# Editing a nanobody against a DUF4111 domain-containing protein

The target is a DUF4111 domain-containing protein from Clostridium sp. AM29-11AC.

Target sequence: MYPLYTVASNYSDTLDCVEEIVNNPVYCILNLCRFYALIRDDLTLSKYDGGKWALENMDSNYNDVIKNAMEDYLSDTNNSYDNTRLKEFAGEAISLINDCVNTNKIRK

Starting nanobody binder, numbered sequentially along the chain like the target: QVQLQESGGGLVQAGGSLRLSCAASGNTDSILVMGWYRQAPGKEREFVAGILGRRTFYADSVKGRFTISRDNAKNTVYLQMNSLKPEDTAVYYCAAHDLKTKELYWGQGTQVTVSS

Predicted starting complex, target first:
Amino acid sequence: MYPLYTVASNYSDTLDCVEEIVNNPVYCILNLCRFYALIRDDLTLSKYDGGKWALENMDSNYNDVIKNAMEDYLSDTNNSYDNTRLKEFAGEAISLINDCVNTNKIRK
Amino acid sequence: QVQLQESGGGLVQAGGSLRLSCAASGNTDSILVMGWYRQAPGKEREFVAGILGRRTFYADSVKGRFTISRDNAKNTVYLQMNSLKPEDTAVYYCAAHDLKTKELYWGQGTQVTVSS
Repeated sequence: MYPLYTVASNYSDTLDCVEEIVNNPVYCILNLCRFYALIRDDLTLSKYDGGKWALENMDSNYNDVIKNAMEDYLSDTNNSYDNTRLKEFAGEAISLINDCVNTNKIRK
Repeated sequence: QVQLQESGGGLVQAGGSLRLSCAASGNTDSILVMGWYRQAPGKEREFVAGILGRRTFYADSVKGRFTISRDNAKNTVYLQMNSLKPEDTAVYYCAAHDLKTKELYWGQGTQVTVSS
């Protein structure tokens, strides 16, 4: 079940991620992944499982960024992230989310 | 600064259909998320259906029976309710969320009564 305000708030947060991802990469990366899983495939996933899904469903060029966020989420590790790649990932993820929002597509 | 006006409620026999409408007026430029909630007597208000742009969402209890849709030219959302059950009896509220201001707007509600 998707309360209307929660969907709206999550979408608004994903739109902010281009600017926020450099300051909070783990949360932004994993929230982008799990919101994309929700909007594309109607899947309600944890942050970690959103990352796992994204490794199989998003451009593999970003697998290192996603894997680092998943590792940091589960443990006390503090991986280093490249700000340019973070912003590229956020832009790509937001573009994919917006394609779904504007086309009413659900991919299986 | 956004007003929501519901219509289309009424009395219908079980198995019947109704179509609710919700027209948004005012400063609607950032109203991308709209939807429907309902409140039955003695119960909490519950989510029914929502639309984000063109992407739709449904409560499990109404999937397959209800369809939400949107006419962007009229700033209007619709709820087509088929195969109605007495359990669907409630006041139905339109809701809208402004993406820029983060404000949540509600309509006044429209009564739907499903008789057995």

Every structure and binding outcome here comes from computational prediction, not measurement.

## Arg55Glu

Should Arg55Glu be adopted, the target is predicted to be held far more weakly than by the starting binder, our first parent sequence. Arg55, in the binder's CDR2 loop, makes a salt bridge with the target's Asp42, hydrogen bonds to the backbone of Leu38 and Ile39, and packs against Ile39 and Ile106. Glutamate cannot donate those hydrogen bonds and would probably repel Asp42. The variant has no reliable modelled pose, so this explanation remains an inference. Arg55 stays.

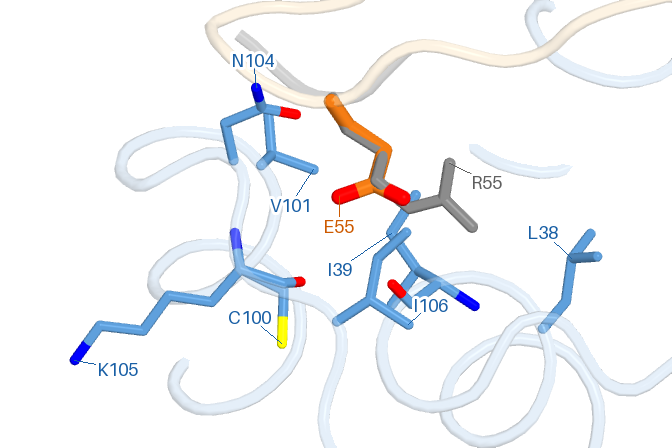
Arg55Glu laid onto the earlier design's pose near target Leu38, Ile39 and Ile106, with the old side chain gray, the new one orange and target residues blue. In every panel, a dashed line is a polar contact in that particular model; some don't hold up in repeat predictions, and the text doesn't count them.

## Arg55Trp

Our calculations indicate that Arg55Trp is roughly neutral toward complex formation. Tryptophan gives up arginine's salt bridge and hydrogen bonds, and instead lies against the target's Val7, Leu38 and Ile39. Its broad ring may bury enough hydrophobic surface to compensate, which suggests that positive charge is not essential here. With no gain, the parent sequence keeps arginine.

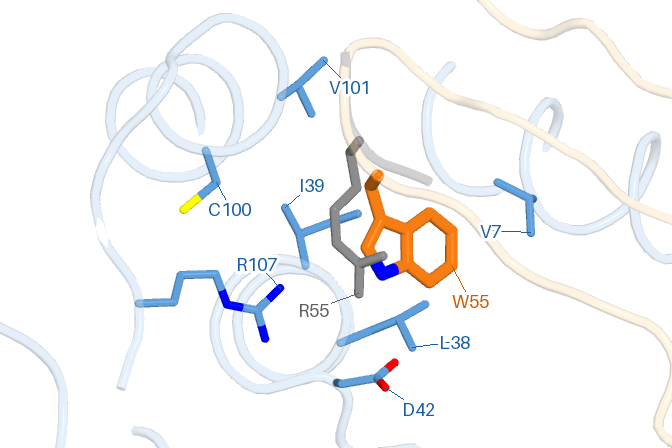
Arg55Trp with target Val7, Leu38, Ile39 and Asp42.

## Arg54Gln

Next to the parent sequence, the Arg54Gln variant is predicted to bind the target better. Both residues at this CDR2 position form a backbone-to-backbone hydrogen bond with the target's Val101 and rest against Asn102. Glutamine also reaches Thr103, while the binder's Leu52 picks up the target's Val7. A neutral amide may suit this polar end of a target helix better than a long, charged side chain. Arg54Gln joins the parent sequence.

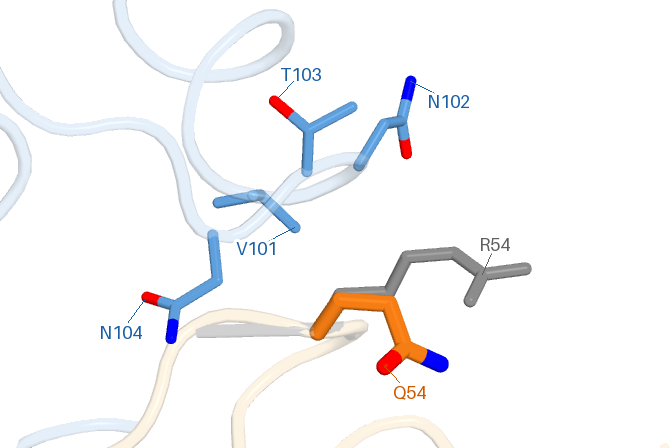
Arg54Gln beside target Val101, Asn102, Thr103 and Asn104.

## Leu52Ile

When Leu52Ile is evaluated for its effect on binding, the prediction is unfavorable. In CDR2, isoleucine touches the same target residues as leucine: Val7, Tyr11 and Val101. The only contact lost is between the binder's Gln54 and the target's Thr103. Isoleucine branches closer to the backbone, so it may fit this hydrophobic patch less comfortably or nudge the loop, although the contacts alone do not settle the matter. Leu52 is retained.

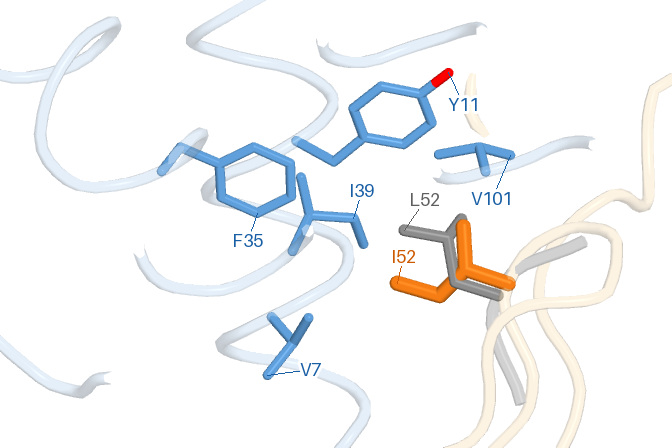
Leu52Ile among target Val7, Tyr11, Phe35, Ile39 and Val101.

## Arg55Ser

With Arg55Ser on the binder, predicted binding is sharply down from the parent sequence. Serine still touches the target's Ile39, but loses the salt bridge to Asp42 and the hydrogen bonds to the Leu38 and Ile39 backbone. The binder's neighboring Gln54 also loses its hold on target residues Val101 through Thr103. Serine seems too small to supply either arginine's polar reach or tryptophan's packing, and the edit is dropped.

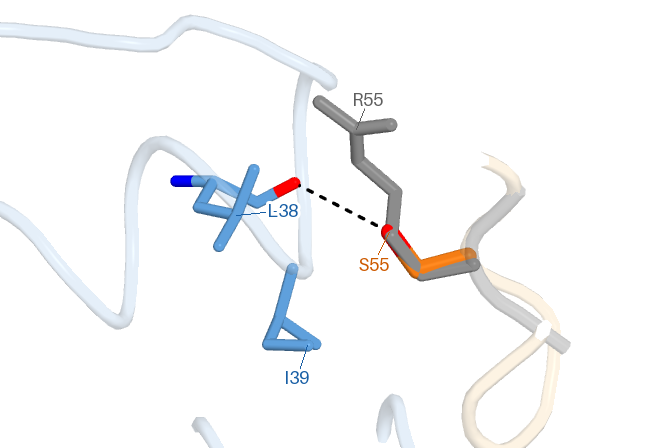
Arg55Ser near target Leu38 and Ile39, with the old binder laid onto the new pose.

## Lys102Arg

Should Lys102Arg be adopted, the target is expected to be held about equally tightly. Lysine, in the binder's CDR3, hydrogen bonds to the target's Ser12, whereas arginine forms a salt bridge with the adjacent Asp13. Elsewhere, binder Leu52 loses target Val7 and binder Gln54 loses target Thr103. The exchanges appear to balance, a reminder that a new salt bridge need not improve an interface. Lys102 remains.

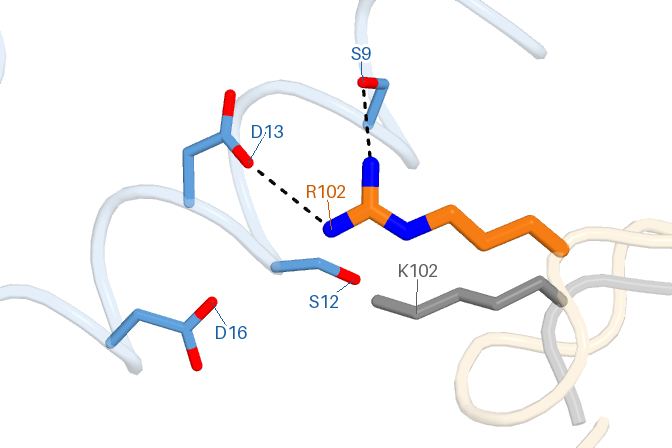
Lys102Arg with target Ser9, Ser12, Asp13 and Asp16.

## Gln54Asp

Our calculations indicate that Gln54Asp strongly disfavors complex formation. Aspartate keeps the backbone hydrogen bond to the target's Val101 and the contact with Asn102, but not the one with Thr103. The rest of CDR2 loosens: Leu52 leaves target Val7, Arg55 loses its hydrogen bond to target Leu38, and Phe57 leaves target Ile39. A new salt bridge from binder Lys102 to target Asp16 does not make up for this.

The carboxyl end of a helix exposes backbone carbonyls, which may make it a poor place for a short, negatively charged side chain. That would fit both arginine and glutamine faring better. Gln54 is kept.

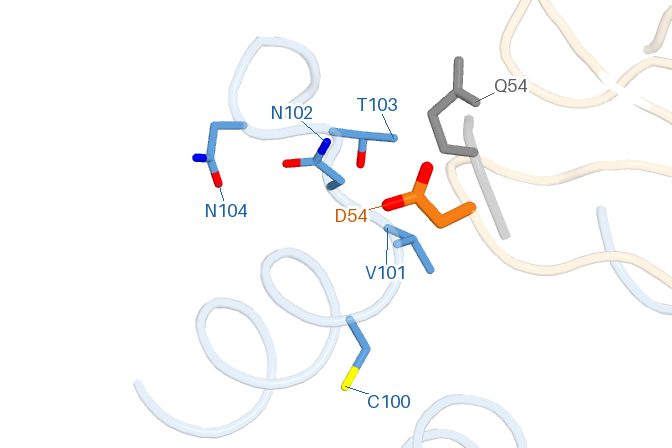
Gln54Asp alongside target residues Cys100 through Asn104.

## Phe57Val

Next to the parent sequence, the Phe57Val variant is predicted to bind far worse. The ring of Phe57, in CDR2, spans the target's Tyr2, Val7, Leu38 and Ile39. Valine is hydrophobic too, but probably too short to bridge that surface. No dependable pose emerges to show what it does instead, and phenylalanine stays.

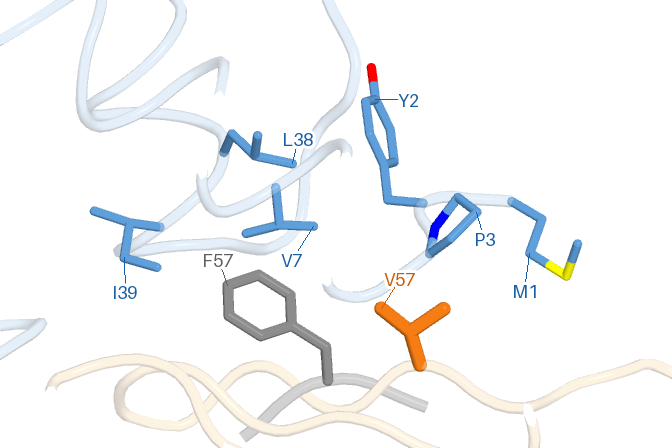
Phe57Val with target Tyr2, Val7, Leu38 and Ile39.

## Arg55Leu

Evaluated for its effect on binding, Arg55Leu receives a strongly unfavorable prediction. Leucine contacts the target's Ile39 and Arg107 but makes none of arginine's polar interactions. The binder's Phe57 also comes away from target Leu38 and Ile39, and its Leu52 from target Val7. Since tryptophan is tolerated and leucine is not, hydrophobicity alone seems insufficient. The position may need a large side chain ending in a flat group, as arginine and tryptophan both do. The parent sequence is unchanged.

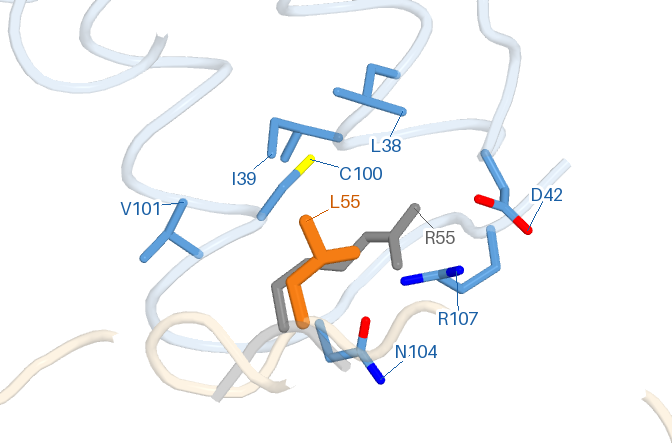
Arg55Leu near target Leu38, Ile39, Asp42 and Arg107.

## Thr56Tyr

With Thr56Tyr on the binder, computed binding falls far below that of the parent sequence. Thr56 only grazes the target's Asn104, and the tyrosine variant yields no trustworthy pose. Losing so light a contact hardly explains the result. The bulky ring may instead crowd the target or distort CDR2 between Arg55 and Phe57, which both engage the target closely. The edit is set aside.

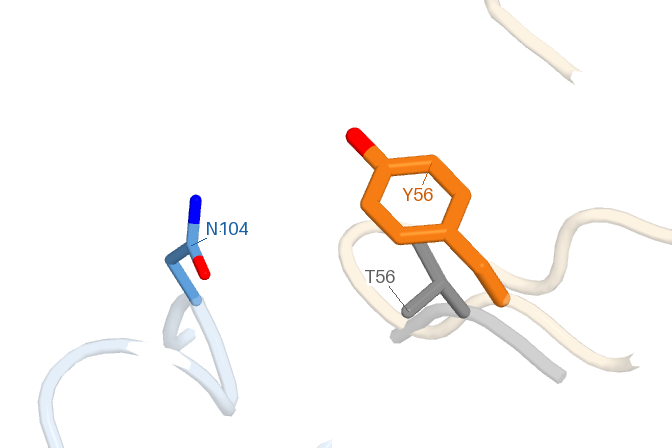
Thr56Tyr beside target Asn104.

## Leu52Ser

Should Leu52Ser be adopted, the predicted hold on the target becomes much weaker. Leucine sits against the target's Val7, Tyr11 and Val101, where a small hydroxyl side chain would probably leave nonpolar surface uncovered. The model cannot place this variant with confidence. Taken with isoleucine, the result suggests that both hydrophobic bulk and shape matter, and Leu52 stays.

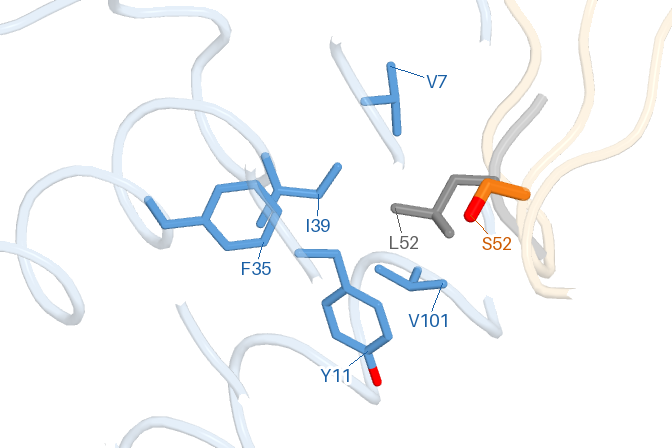
Leu52Ser among target Val7, Tyr11, Phe35, Ile39 and Val101.

## Thr56Ser

Our calculations indicate that Thr56Ser makes little difference to complex formation. Threonine's faint touch on the target's Asn104 gives way to no persistent target contact at all. The side chain apparently contributes little directly, so trimming it is tolerated even though enlarging it to tyrosine is not. The parent sequence keeps threonine.

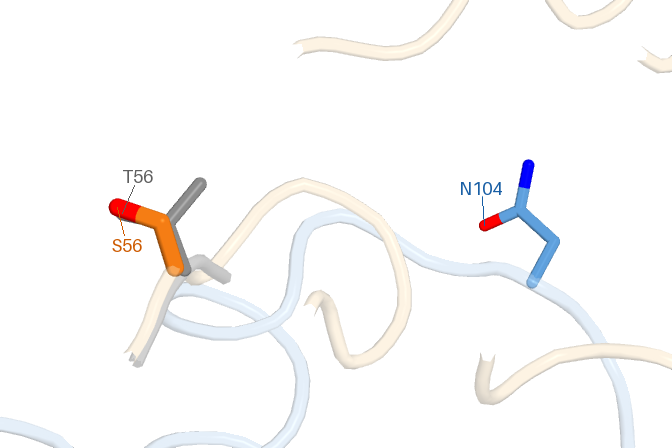
Thr56Ser beside target Asn104.

## Leu99Asp

Next to the parent sequence, the Leu99Asp variant is predicted to bind better. Leucine, in CDR3, packs against the target's Ala8 and Tyr11, while aspartate merely brushes Ser12. Over in CDR2, Arg55 gains contact with target Ile106 and Thr56 gains a backbone hydrogen bond to target Asn104, although Gln54 loses target Thr103.

The local contacts do not explain the gain. Perhaps a smaller, polar residue here lets the binder settle in a way that benefits CDR2. Leu99Asp is carried forward alongside Arg54Gln.

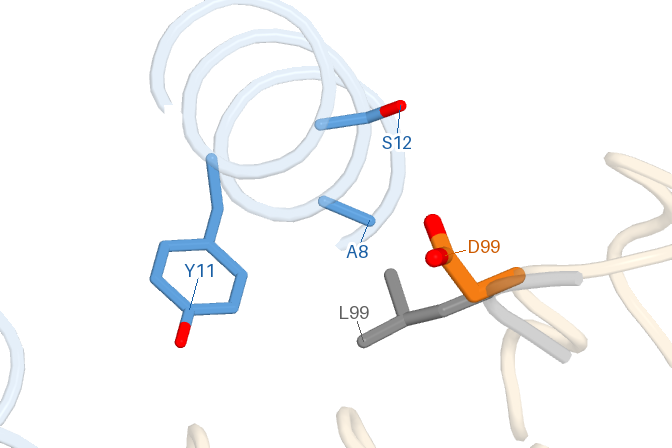
Leu99Asp with target Ala8, Tyr11 and Ser12.

## Gly35Ser

When Gly35Ser is evaluated for its effect on binding, the computed verdict is strongly unfavorable. At this CDR1 position, both glycine and serine make only glancing contact with the target's Leu4. The changes lie elsewhere. The binder gains a hydrogen bond from Tyr37 to the target's Tyr5 backbone, packing of Asp99 against target Ser12, and a salt bridge from Lys102 to target Asp16. However, Arg55 loses its hydrogen bond to target Leu38 and its packing against Ile39 and Ile106.

Even a small side chain here may shift the binder enough to unseat Arg55, and the new contacts seem worth less than the lost ones. Gly35 is retained.

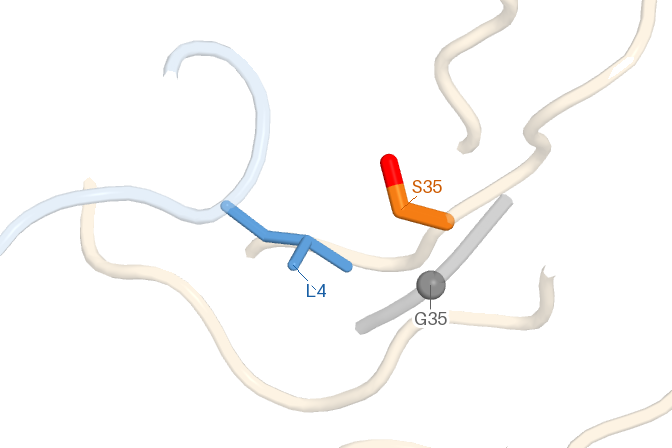
Gly35Ser next to target Leu4.

## Val33Met

With Val33Met on the binder, predicted binding is up from the parent sequence. Valine, in CDR1, touches the target's Leu4 and Ala8. Methionine keeps both and extends to Val7, so its longer, flexible side chain plausibly covers this hydrophobic helix face more fully. Binder Leu32 gains contact with target Ser12, and binder Phe57 with target Tyr2. In exchange, the framework's Phe47 leaves target Leu4 and its Lys63 loses a salt bridge to target Asp42. Val33Met enters the parent sequence.

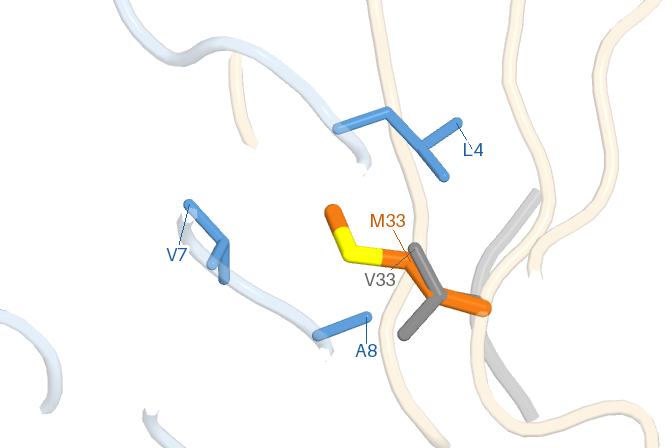
Val33Met with target Leu4, Val7 and Ala8.

## Tyr58Leu

Should Tyr58Leu be adopted, the target is predicted to be held about as tightly as before. Tyrosine and leucine at this CDR2 position both just skim the target's Tyr2. The side chain seems peripheral to the interface, which would explain why losing its ring matters so little. Tyr58 stays.

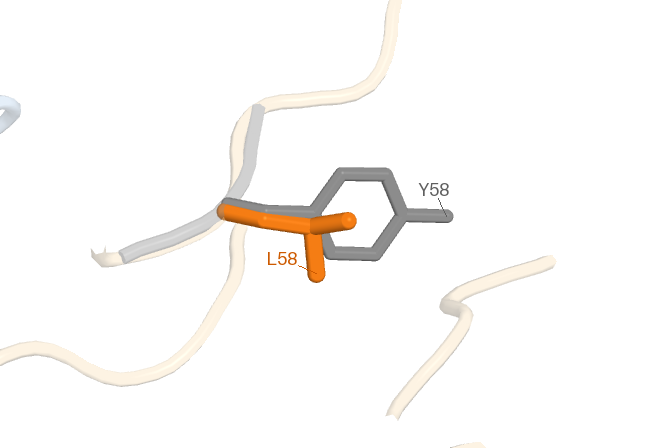
Tyr58Leu, with no target residue close enough to be drawn.

## Phe57Trp

Our calculations indicate that Phe57Trp heavily disfavors complex formation. Tryptophan keeps phenylalanine's contacts with the target's Val7 and Ile39 but loses Tyr2 and Leu38. Binder Arg55 also loses its hydrogen bond to target Leu38, and binder Leu32 leaves target Ser12, while binder Lys102 gains a salt bridge to target Asp16. With the smaller valine also faring badly, this site appears closely matched to the size of phenylalanine, which is kept.

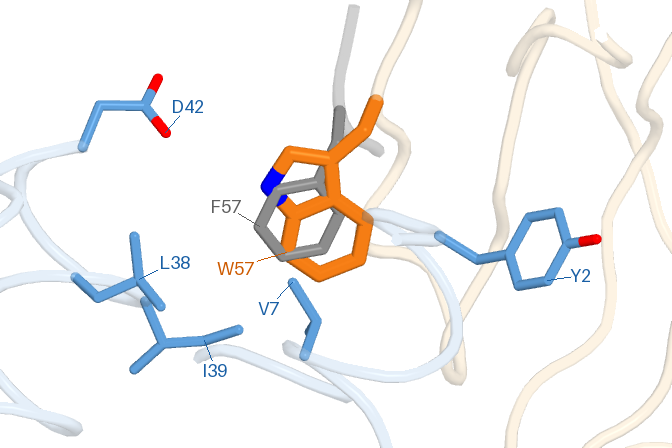
Phe57Trp with target Tyr2, Val7, Leu38, Ile39 and Asp42.

## Gly53Val

Next to the parent sequence, the Gly53Val variant is expected to bind worse. Glycine, in CDR2, scarcely meets the target's Val101, whereas valine packs against Val101 and Asn102. Binder Phe47 gains target Pro3 and binder Lys63 regains its salt bridge to target Asp42, while binder Leu32 loses target Ser12. These mostly added contacts do not account for the decline. Glycine allows backbone angles that valine resists, so the cost may be strain in the loop. Gly53 remains.

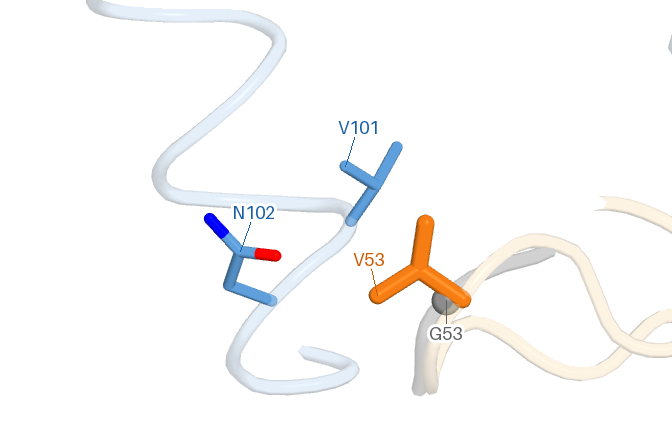
Gly53Val beside target Val101 and Asn102.

## The resulting design and what the target wants

The best design overall combines Val33Met, Arg54Gln and Leu99Asp. It has a confidently modelled interface and is predicted to bind far better than the starting nanobody.

Final sequence: QVQLQESGGGLVQAGGSLRLSCAASGNTDSILMMGWYRQAPGKEREFVAGILGQRTFYADSVKGRFTISRDNAKNTVYLQMNSLKPEDTAVYYCAAHDDKTKELYWGQGTQVTVSS

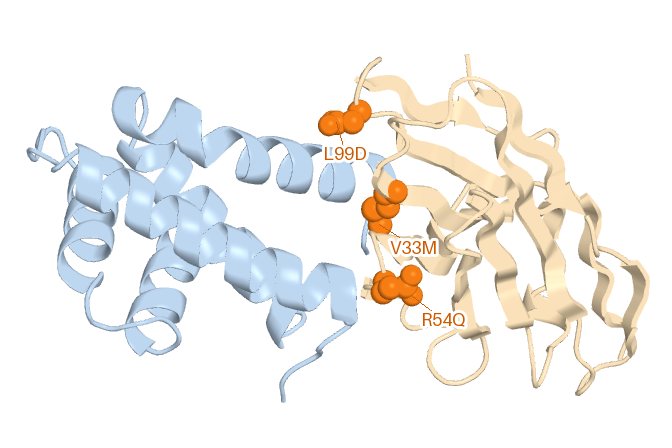
The whole final complex, with the target pale blue, the binder pale orange and the side chains that differ from the start as orange spheres.

The predictions favor a closely fitted CDR2. They prefer leucine at binder position 52, against the target's Tyr11 and Val101, and phenylalanine at 57, across the target's Tyr2, Val7, Leu38 and Ile39. Position 54 does best with neutral glutamine, its backbone bonded to the target's Val101. Position 55 needs a large side chain: arginine to engage the target's Asp42 and nearby backbone, or tryptophan to compensate through packing.

Along the target's first helix, the models favor methionine at binder position 33 to cover Leu4, Val7 and Ala8. They also prefer aspartate to leucine at 99, where it hydrogen bonds to the target's Ser12 in the final complex, as does the binder's Lys102. The binder's Leu32, Tyr37, Phe47, His97 and Leu104 complete the interface, though their preferences are untested.

The predictions argue against acidic residues at binder positions 54 and 55, serine or leucine at 55, isoleucine or serine at 52, a bulky ring at 56, resizing Phe57, and adding side chains at Gly35 or Gly53. Serine at 56, leucine at 58 and arginine at 102 are tolerated without computed benefit. Above all, they favor keeping CDR2 seated against the target's Leu38, Ile39 and Val101 over collecting extra contacts elsewhere.